# Antibody recognition of a DUF4844 domain-containing protein

The target was a DUF4844 domain-containing protein from Pseudomonadota: MTYDPLSQVMDEPLALDAGVTEQLRVYRLAVKLANLPGTDVTEERERLVKNLDGLVGRLIEGVEENPSKRWVLAQFQPSLEAVEYEDTEAREHFGMEIELLMDILGISSSDGLLAHYLGGM

The starting antibody Fv, numbered sequentially along each chain, was: VH: QVQLVQSGAEVKKPGASVKVSCKASGYGFDRRRLHWVRQAPGQGLEWMGWIIPLLGLTNYAQKVQGRVTMTADTSTSTAYMDLRSLRSDDTAVYYCARDRRSYGMDVWGQGTTVTVSS VL: DIVMTQTPLSLSVTPGQPASISCKSSQSLLLSNGNTDFYWYLQKPGQPPQLLIYEVSNRASGVPDRFSGSGSGTDFTLKISRVEAEDVGIYYCMQSLNFLFTFGQGTKVEIK

Computed backbone of the complex, before any changes:
């Protein structure tokens, strides 16, 4: 009965370059959300970075065996659900990180998944 | 506001290299794709490639693959396009442009004229 | 590579009259979600290109409503309902499927 925005995603195979997993590892080591605004941002940033690191870990573990747009977006969904209730700035900055992951993975559109959870991404 | 400001005109001989710079301001430079597009005199636009500055991740047009290197310095918000083994048909105006995904290349630099002649 | 073919390559228009430019891609640009990564750019004399239309039919900020884009799949059209002197320049279509980018060869629009 609960609406699942993943149901609107059209699956398609991903043409993963040999370097995609290495780019995900480079991203995992990069500083994330350094410019998140706010007066008490430390706990918020730590929560969001832990979320992103978990997502990247799932992608590194499974994307070579699952080169599918729907599979990748299914990995995004739990991370997007976890930030749905964060403030607007947190969701915007999180969304920029997700869009960067989409660029690494060769995904041009989330078919409304990001917009559903983040509001107008 | 969002701006891309490019380095000045260059005159080169065949076989040399050229490095054009593009300094960005007003947006998150390291997170957005930045493109290089060139235009030979009297000709149309030709896409050369893009870079994601944070990662140094690049994607080059096949025609220039092997001769081009795109780099970025995130500390100065400056992108570079290095084209090697120049030929006369590399004479063109070289543009940098910022990509906002579904919005396309919405901000362009002023262009850098590169002339390759003996 | 996806080839983008524009027609006509040159267009001479009486001021206030409509203009239409066609762009055809060598393969479908339709994404699985029904969206299409197809764009129009205008390069005015002596200027860099500027974004005119994104995702087939959406006008970029500041673009007058006399510009409209349409099409799907492989066939796309830019229409100018009433050409003005400031619309002179070269119009380019562009596609960005699979993070590879291809421009059409351009359509020069002039005033008679």
């Amino acid at each position: 009965m609960t609406y699942d925005p993943l149901s609107q995603v059209m699956d398609e195979p991903l043409a993963l370059d040999a370097g995609v997993t290495e780019q995900l590892r480079v991203y995992r080591l990069a500083v994330k959300l350094a410019n998140l605004p706010g007066t008490d941002v430390t706990e918020e940033r730590e929560r969001l970075v832990k979320n992103l690191d978990g997502l990247v870990g799932r992608l590194i573990e499974g994307v070579e065996e699952n080169p599918s747009k729907r599979w990748v977006l299914a990995q995004f969904q739990p991370s997007l659900e976890a930030v749905e209730y964060e403030d607007t700035e947190a969701r915007e900055h999180f969304g920029m990180e997700i869009e960067l992951l989409m660029d690494i993975l060769g995904i041009s559109s989330s078919d409304g998944l990001l917009a559903h959870y983040l509001g107008g991404m | 506001q969002v701006q891309l400001v490019q380095s000045g005109a260059e005159v080169k001989k065949p076989g040399a290299s050229v490095k054009v710079s593009c300094k960005a301001s007003g947006y998150g430079f390291d997170r957005r794709r930045l493109h290089w597009v060139r235009q030979a005199p009297g000709q149309g636009l030709e896409w050369m490639g893009w870079i994601i500055p944070l990662l140094g991740l690049t994607n080059y047009a096949q025609k220039v693959q092997g001769r081009v290197t795109m780099t970025a310095d995130t500390s100065t918000s400056t992108a570079y396009m290095d084209l090697r083994s120049l030929r006369s048909d590399d004479t063109a105006v070289y543009y940098c442009a910022r990509d906002r995904r579904s919005y396309g290349m919405d901000v362009w630099g002023q262009g850098t004229t590169v002339t390759v002649s003996s | 590579d996806i080839v983008m073919t524009q027609t006509p390559l040159s267009l001479s228009v009486t001021p206030g009259q409509p203009a239409s430019i066609s762009c055809k891609s060598s393969q479908s640009l339709l994404l699985s979600n029904g969206n299409t990564d197809f764009y129009w750019y205008l390069q005015k004399p002596g200027q860099p290109p500027q974004l005119l239309i994104y995702e087939v039919s959406n006008r970029a900020s500041g673009v007058p409503d006399r510009f409209s884009g349409s099409g799907s799949g492989t066939d796309f059209t830019l229409k100018i309902s009433r050409v003005e002197a400031e619309d002179v320049g070269i119009y380019y279509c562009m596609q960005s499927l699979n993070f590879l980018f291809t421009f059409g060869q351009g359509t020069k629009v002039e005033i008679k």

All structures and binding outcomes described here were computed predictions, and none was measured in the laboratory.

## The first and second heavy-chain loops and their light-chain neighbours

The first candidate carried heavy-chain R31G, removing an arginine that formed a salt bridge with target Glu97. With glycine in place, predicted binding was far weaker than for the starting design, which remained the baseline. No reliable bound arrangement emerged. The lost charge pair probably mattered, although glycine may also have loosened the loop.

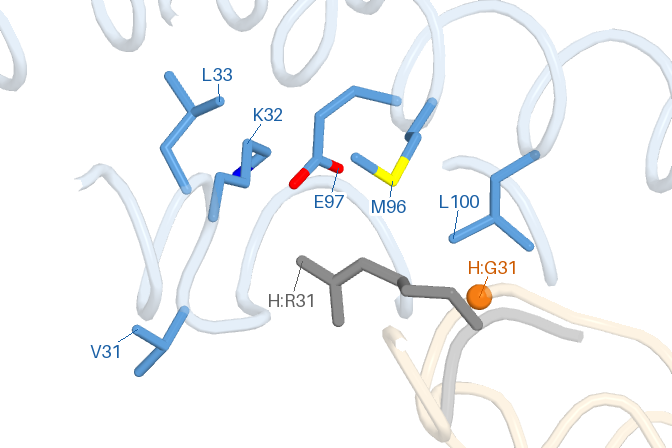
Heavy-chain R31G near target Val31, Glu97 and Leu100, with the old side chain gray, the new one orange and target residues blue. These views use one predicted model apiece and draw its polar contacts as dashes; only those that persist from model to model count as bonds in the text.

The next candidate combined heavy-chain L57K with light-chain L31H and N33D. Heavy-chain Leu57 had rested against target Gln23, light-chain Leu31 had grazed target Ser108, and light-chain Asn33 had hydrogen-bonded to target Ser109 and Asp111. Relative to the baseline, these mutations made the modelled interaction far stronger, and all were kept.

Heavy-chain Lys57 formed a salt bridge with target Asp17 and a hydrogen bond to the backbone of target Ile104, while light-chain His31 hydrogen-bonded to target Ser108. Light-chain Asp33 still bonded to target Ser109 but lay near the like charge of Asp111. The new polar contacts plausibly outweighed that repulsion, though no single mutation could be credited.

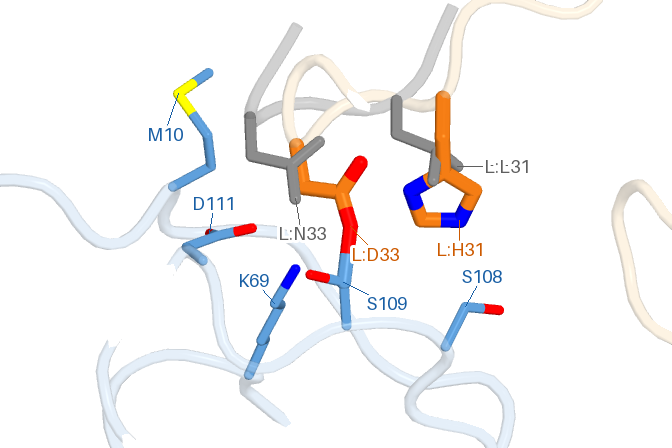
Light-chain N33D and L31H beside target Ser108, Ser109 and Asp111.

Heavy-chain R32Y and I52A were then tried with light-chain F99N. The old residues had, respectively, paired with target Glu99, leaned on target Asp103 and covered the target loop from Gly106 to Ser108. The change seemed to hurt predicted binding badly and was dropped. The antibody had no dependable placement, so the source of the damage was unclear.

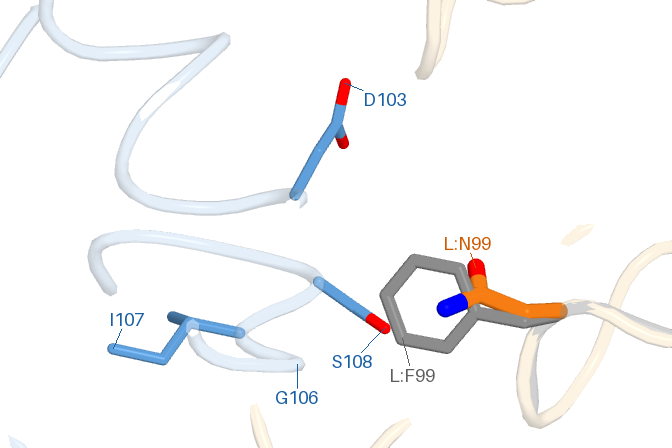
Light-chain F99N, laid onto the earlier design's pose, with target Asp103, Gly106, Ile107 and Ser108.

Heavy-chain L55H altered a leucine nestled against target Gln23, Val26 and Ile104. With histidine there, computed binding was far weaker than for the baseline, and leucine stayed. Histidine reached the same residues, but the salt bridge from heavy-chain Arg32 to target Glu99 disappeared amid other shifts. A polar ring probably suited this largely hydrophobic patch less well than an aliphatic side chain.

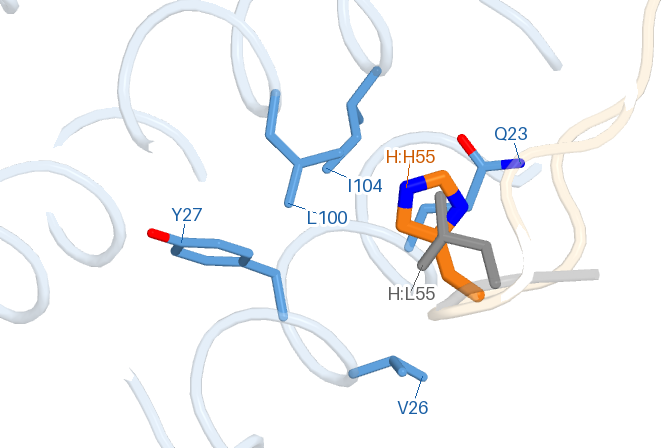
Heavy-chain L55H among target Gln23, Val26, Tyr27 and Ile104.

## The second and third heavy-chain loops at the target helices

Another candidate joined heavy-chain L55V and R101I to light-chain N35D. Heavy-chain Leu55 occupied the patch just described, and light-chain Asn35 only brushed target Ser109. Heavy-chain Arg101 lay along target Glu99 and Met102, formed a salt bridge with Asp103 and hydrogen-bonded to the backbone of Ile107 and Ser108. The mutations made the predicted interaction stronger than the baseline's, and all were carried forward.

Heavy-chain Val55 kept leucine's partners, heavy-chain Ile101 touched only target Glu99, and light-chain Asp35 had no lasting contact. Heavy-chain Ile52 and Lys57 now packed against target Ile104. Closer seating of their loop may have offset the lost arginine bonds, but the contacts did not fully explain the gain.

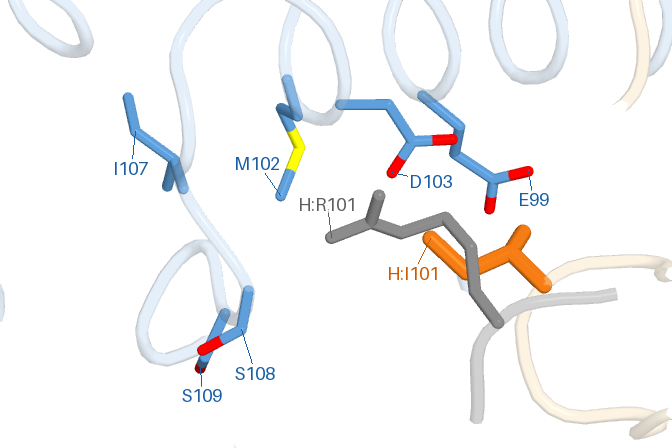
Heavy-chain R101I near target Glu99, Asp103, Ile107 and Ser108.

Heavy-chain V55L and K57L, with light-chain D33N, restored starting residues. The valine had sat in the hydrophobic patch, the lysine had held target Asp17 and Ile104, and the aspartate had bonded to target Ser109. The reversions seemed to do great harm to modelled binding and were discarded. No convincing complex was obtained. Losing the lysine's charge pair was one plausible cause, inseparable here from the other mutations.

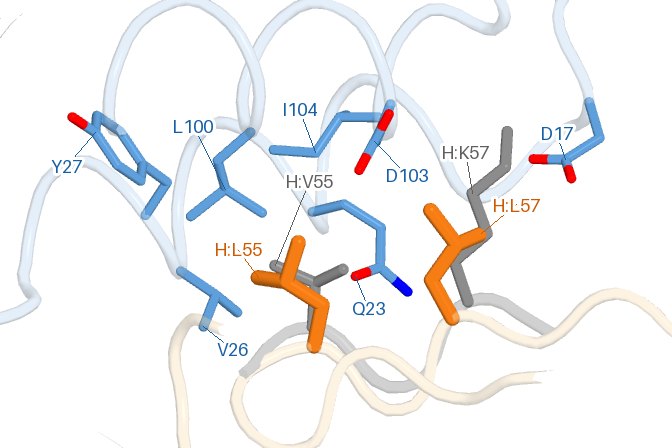
Heavy-chain V55L and K57L with target Asp17, Gln23, Val26 and Ile104.

Next came heavy-chain I52K with light-chain H31L and F99T. The isoleucine had contacted target Asp103 and Ile104, the histidine target Ser108 and Ser109, and the phenylalanine target Asp103 and Gly106 to Ser108. With these mutations, binding was predicted to be far weaker than for the baseline, which stood. The binding geometry was uncertain. Burying a charge beside target Ile104 may have been costly, but the light-chain mutations could also have contributed.

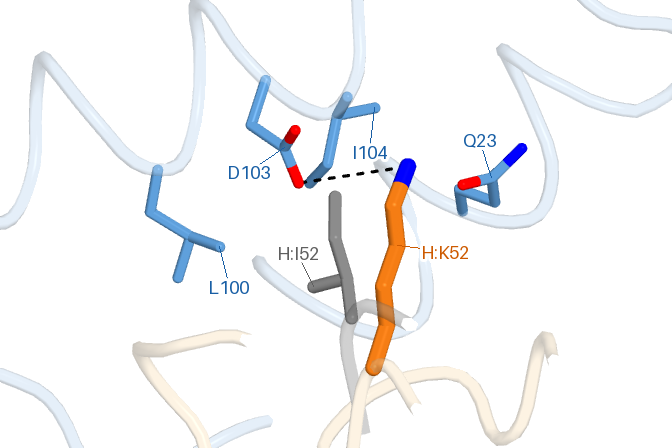
Heavy-chain I52K near target Leu100, Asp103 and Ile104.

Heavy-chain I101R, made alone, replaced an isoleucine that touched only target Glu99. Relative to the baseline, it strengthened the computed interaction and was adopted. Arginine regained the salt bridge to target Asp103 and the hydrogen bonds to the backbone of Ile107 and Ser108. Its guanidinium group apparently suited a site where a carboxylate and backbone carbonyls lay together. The earlier gain had therefore probably come in spite of R101I.

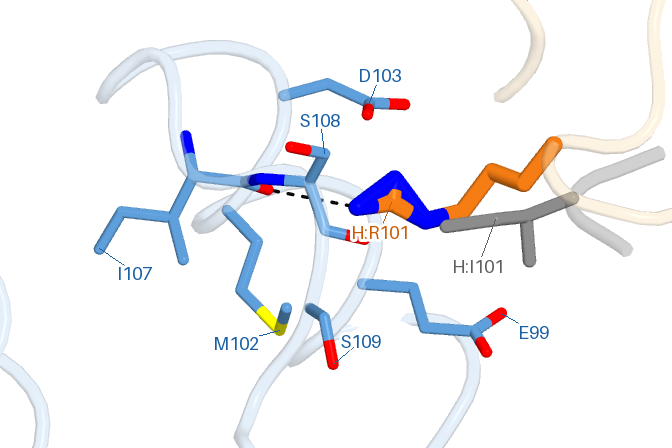
Heavy-chain I101R beside target Glu99, Asp103, Ile107 and Ser108.

## The third light-chain loop and the surroundings of target Asp103

Heavy-chain R33H and R101L were combined with light-chain F99Q. Both arginines had formed salt bridges with target Asp103, and the phenylalanine had lain over that residue and the adjoining loop. The change seemed to hurt severely in the prediction and was not kept.

Heavy-chain His33 and light-chain Gln99 hydrogen-bonded to target Asp103, while heavy-chain Leu101 merely skimmed target Met96. Neutral hydrogen bonds probably could not replace the charge pairs and the hold on the target backbone.

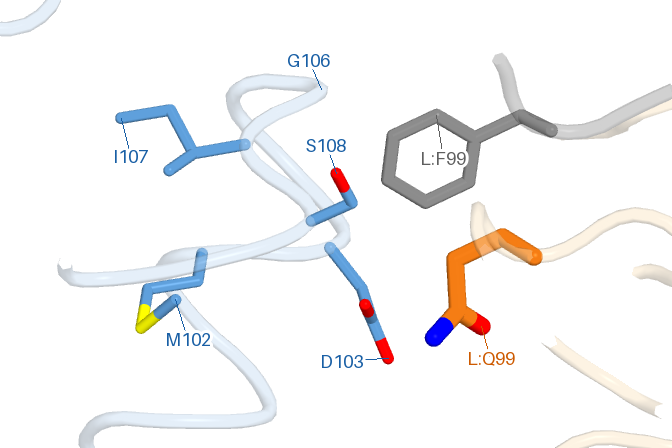
Light-chain F99Q with target Asp103, Gly106, Ile107 and Ser108.

Light-chain F99N was then tested alone, taking the aromatic ring away from target Asp103 and Gly106 to Ser108. With asparagine in place, predicted binding was about the same as for the baseline, which was retained. Asparagine made only glancing contact with the loop, and hydrogen bonds from heavy-chain Lys57 and light-chain Asp33 lapsed. The ring thus appeared dispensable, hinting that the earlier loss involving F99N owed more to heavy-chain R32Y or I52A, although the background differed.

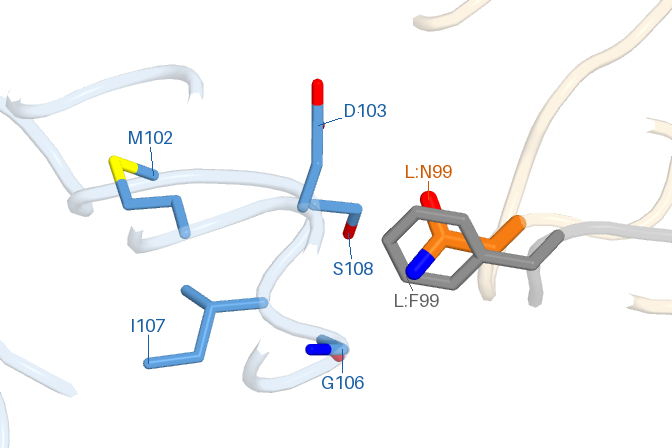
Light-chain F99N beside target Asp103 and the Gly106 to Ser108 loop.

The following candidate carried heavy-chain I52A with light-chain V56A and F99Y. The isoleucine had packed against target Asp103 and Ile104, the valine had no regular target partner, and the phenylalanine had covered target Asp103 and the loop. Relative to the baseline, the mutations weakened the modelled interaction, and they were set aside.

Neither alanine held a steady contact. Light-chain Tyr99 added hydrogen bonds to target Asp103 and the backbone of Met102 and Ile107, but heavy-chain Lys57 lost its bond to target Ile104. The missing bulk at heavy-chain position 52 may have cost more than the tyrosine supplied.

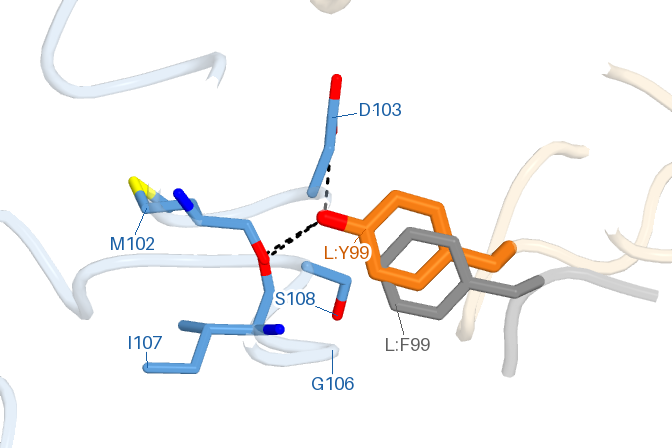
Light-chain F99Y near target Met102, Asp103 and Ile107.

Heavy-chain R33L and V55I came with light-chain F99L, altering the arginine paired with target Asp103, the valine in the hydrophobic patch and the ring over the target loop. The change seemed to do essentially nothing to predicted binding, and the baseline stayed.

Heavy-chain Leu33 still touched target Asp103, heavy-chain Ile55 additionally reached target Tyr27, and light-chain Leu99 kept the ring's partners. Either the lost salt bridge contributed little, or new contacts compensated for it.

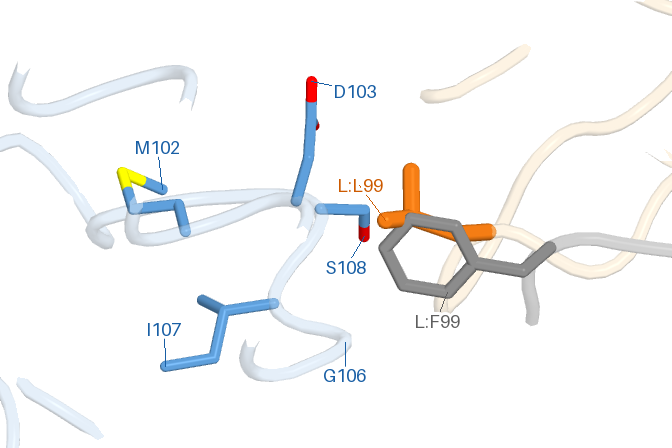
Light-chain F99L with target Asp103, Gly106, Ile107 and Ser108.

## The third heavy-chain loop and its flanking contacts

Heavy-chain K57F and R101N were introduced with light-chain H31N. The lysine had paired with target Asp17 and the arginine with target Asp103, both also bonding to target backbone, while the histidine had rested on target Ser108. With these mutations in place, computed binding was weaker than for the baseline, so none was kept.

Heavy-chain Phe57 lay against target Asp17, Gln23 and Ile104, heavy-chain Asn101 hydrogen-bonded to target Glu99, and light-chain Asn31 scarcely reached target Ser109. Removing positive charges from opposite this acidic surface was the likely penalty.

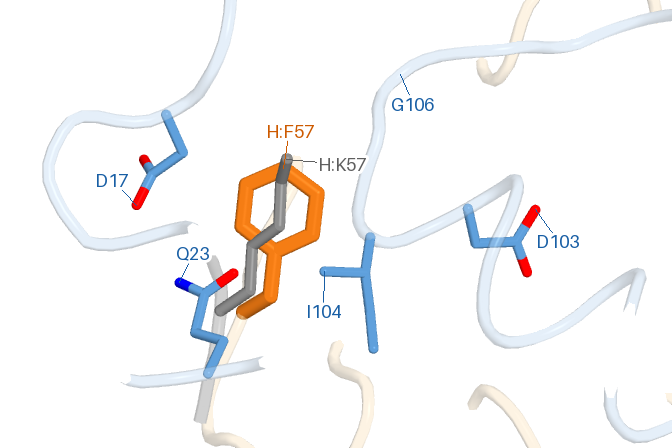
Heavy-chain K57F among target Asp17, Gln23 and Ile104.

Heavy-chain R101I was also tried with light-chain F99L and L100P. The arginine and phenylalanine had both engaged target Asp103 and the adjoining loop, whereas light-chain Leu100 had no persistent target contact. Relative to the baseline, the combination made the predicted interaction far weaker and was rejected.

Heavy-chain Ile101 again touched only target Glu99, and neither new light-chain residue held on to the target. Losing arginine probably explained part of the decline. Proline may also have reshaped its loop, since light-chain Leu99 had reached the target in a candidate without it.

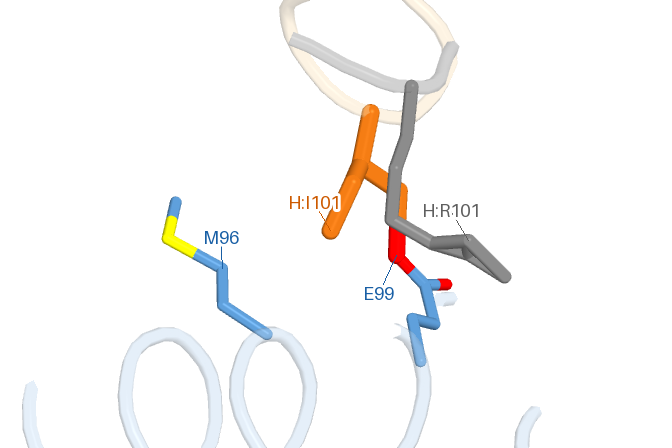
Heavy-chain R101I, with the old binder laid onto the new pose, near target Met96 and Glu99.

## The interface as a whole

The best design arose when heavy-chain Arg101 was restored, and it was predicted to bind far more strongly than the start, with a confidently modelled interface. It carried heavy-chain L55V and L57K and light-chain L31H, N33D and N35D.

Its sequence was: VH: QVQLVQSGAEVKKPGASVKVSCKASGYGFDRRRLHWVRQAPGQGLEWMGWIIPLVGKTNYAQKVQGRVTMTADTSTSTAYMDLRSLRSDDTAVYYCARDRRSYGMDVWGQGTTVTVSS VL: DIVMTQTPLSLSVTPGQPASISCKSSQSLLHSDGDTDFYWYLQKPGQPPQLLIYEVSNRASGVPDRFSGSGSGTDFTLKISRVEAEDVGIYYCMQSLNFLFTFGQGTKVEIK

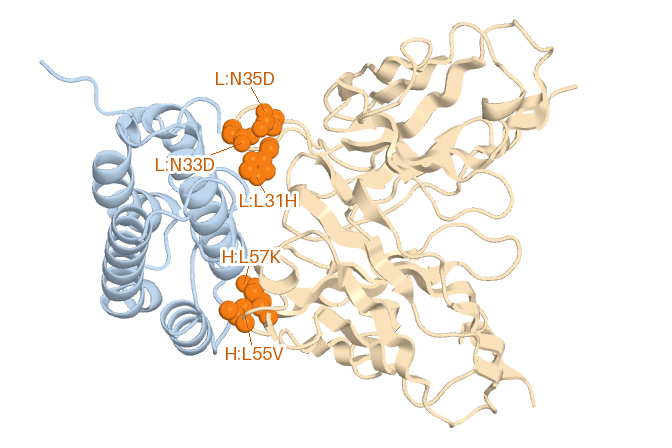
The final complex, with the target pale blue, the binder pale orange and side chains that differ from the start shown as orange spheres.

The predictions favored long, positively charged heavy-chain side chains facing the target's acids: Arg31 at target Glu97, Arg101 at target Asp103 and the nearby backbone, and Lys57 at target Asp17. Single mutations supported both arginines, whereas the evidence for lysine came only from combinations. Around target Val26 and Ile104, they favored an aliphatic residue at heavy-chain position 55 and, less certainly, isoleucine at 52.

On the light chain, the favored design placed His31 and Asp33 against target Ser108 and Ser109, while position 99 tolerated the loss of its ring. The predictions argued against glycine at heavy-chain position 31, histidine at 55 and isoleucine at 101, and more tentatively against shrinking or charging heavy-chain position 52 or placing proline at light-chain position 100.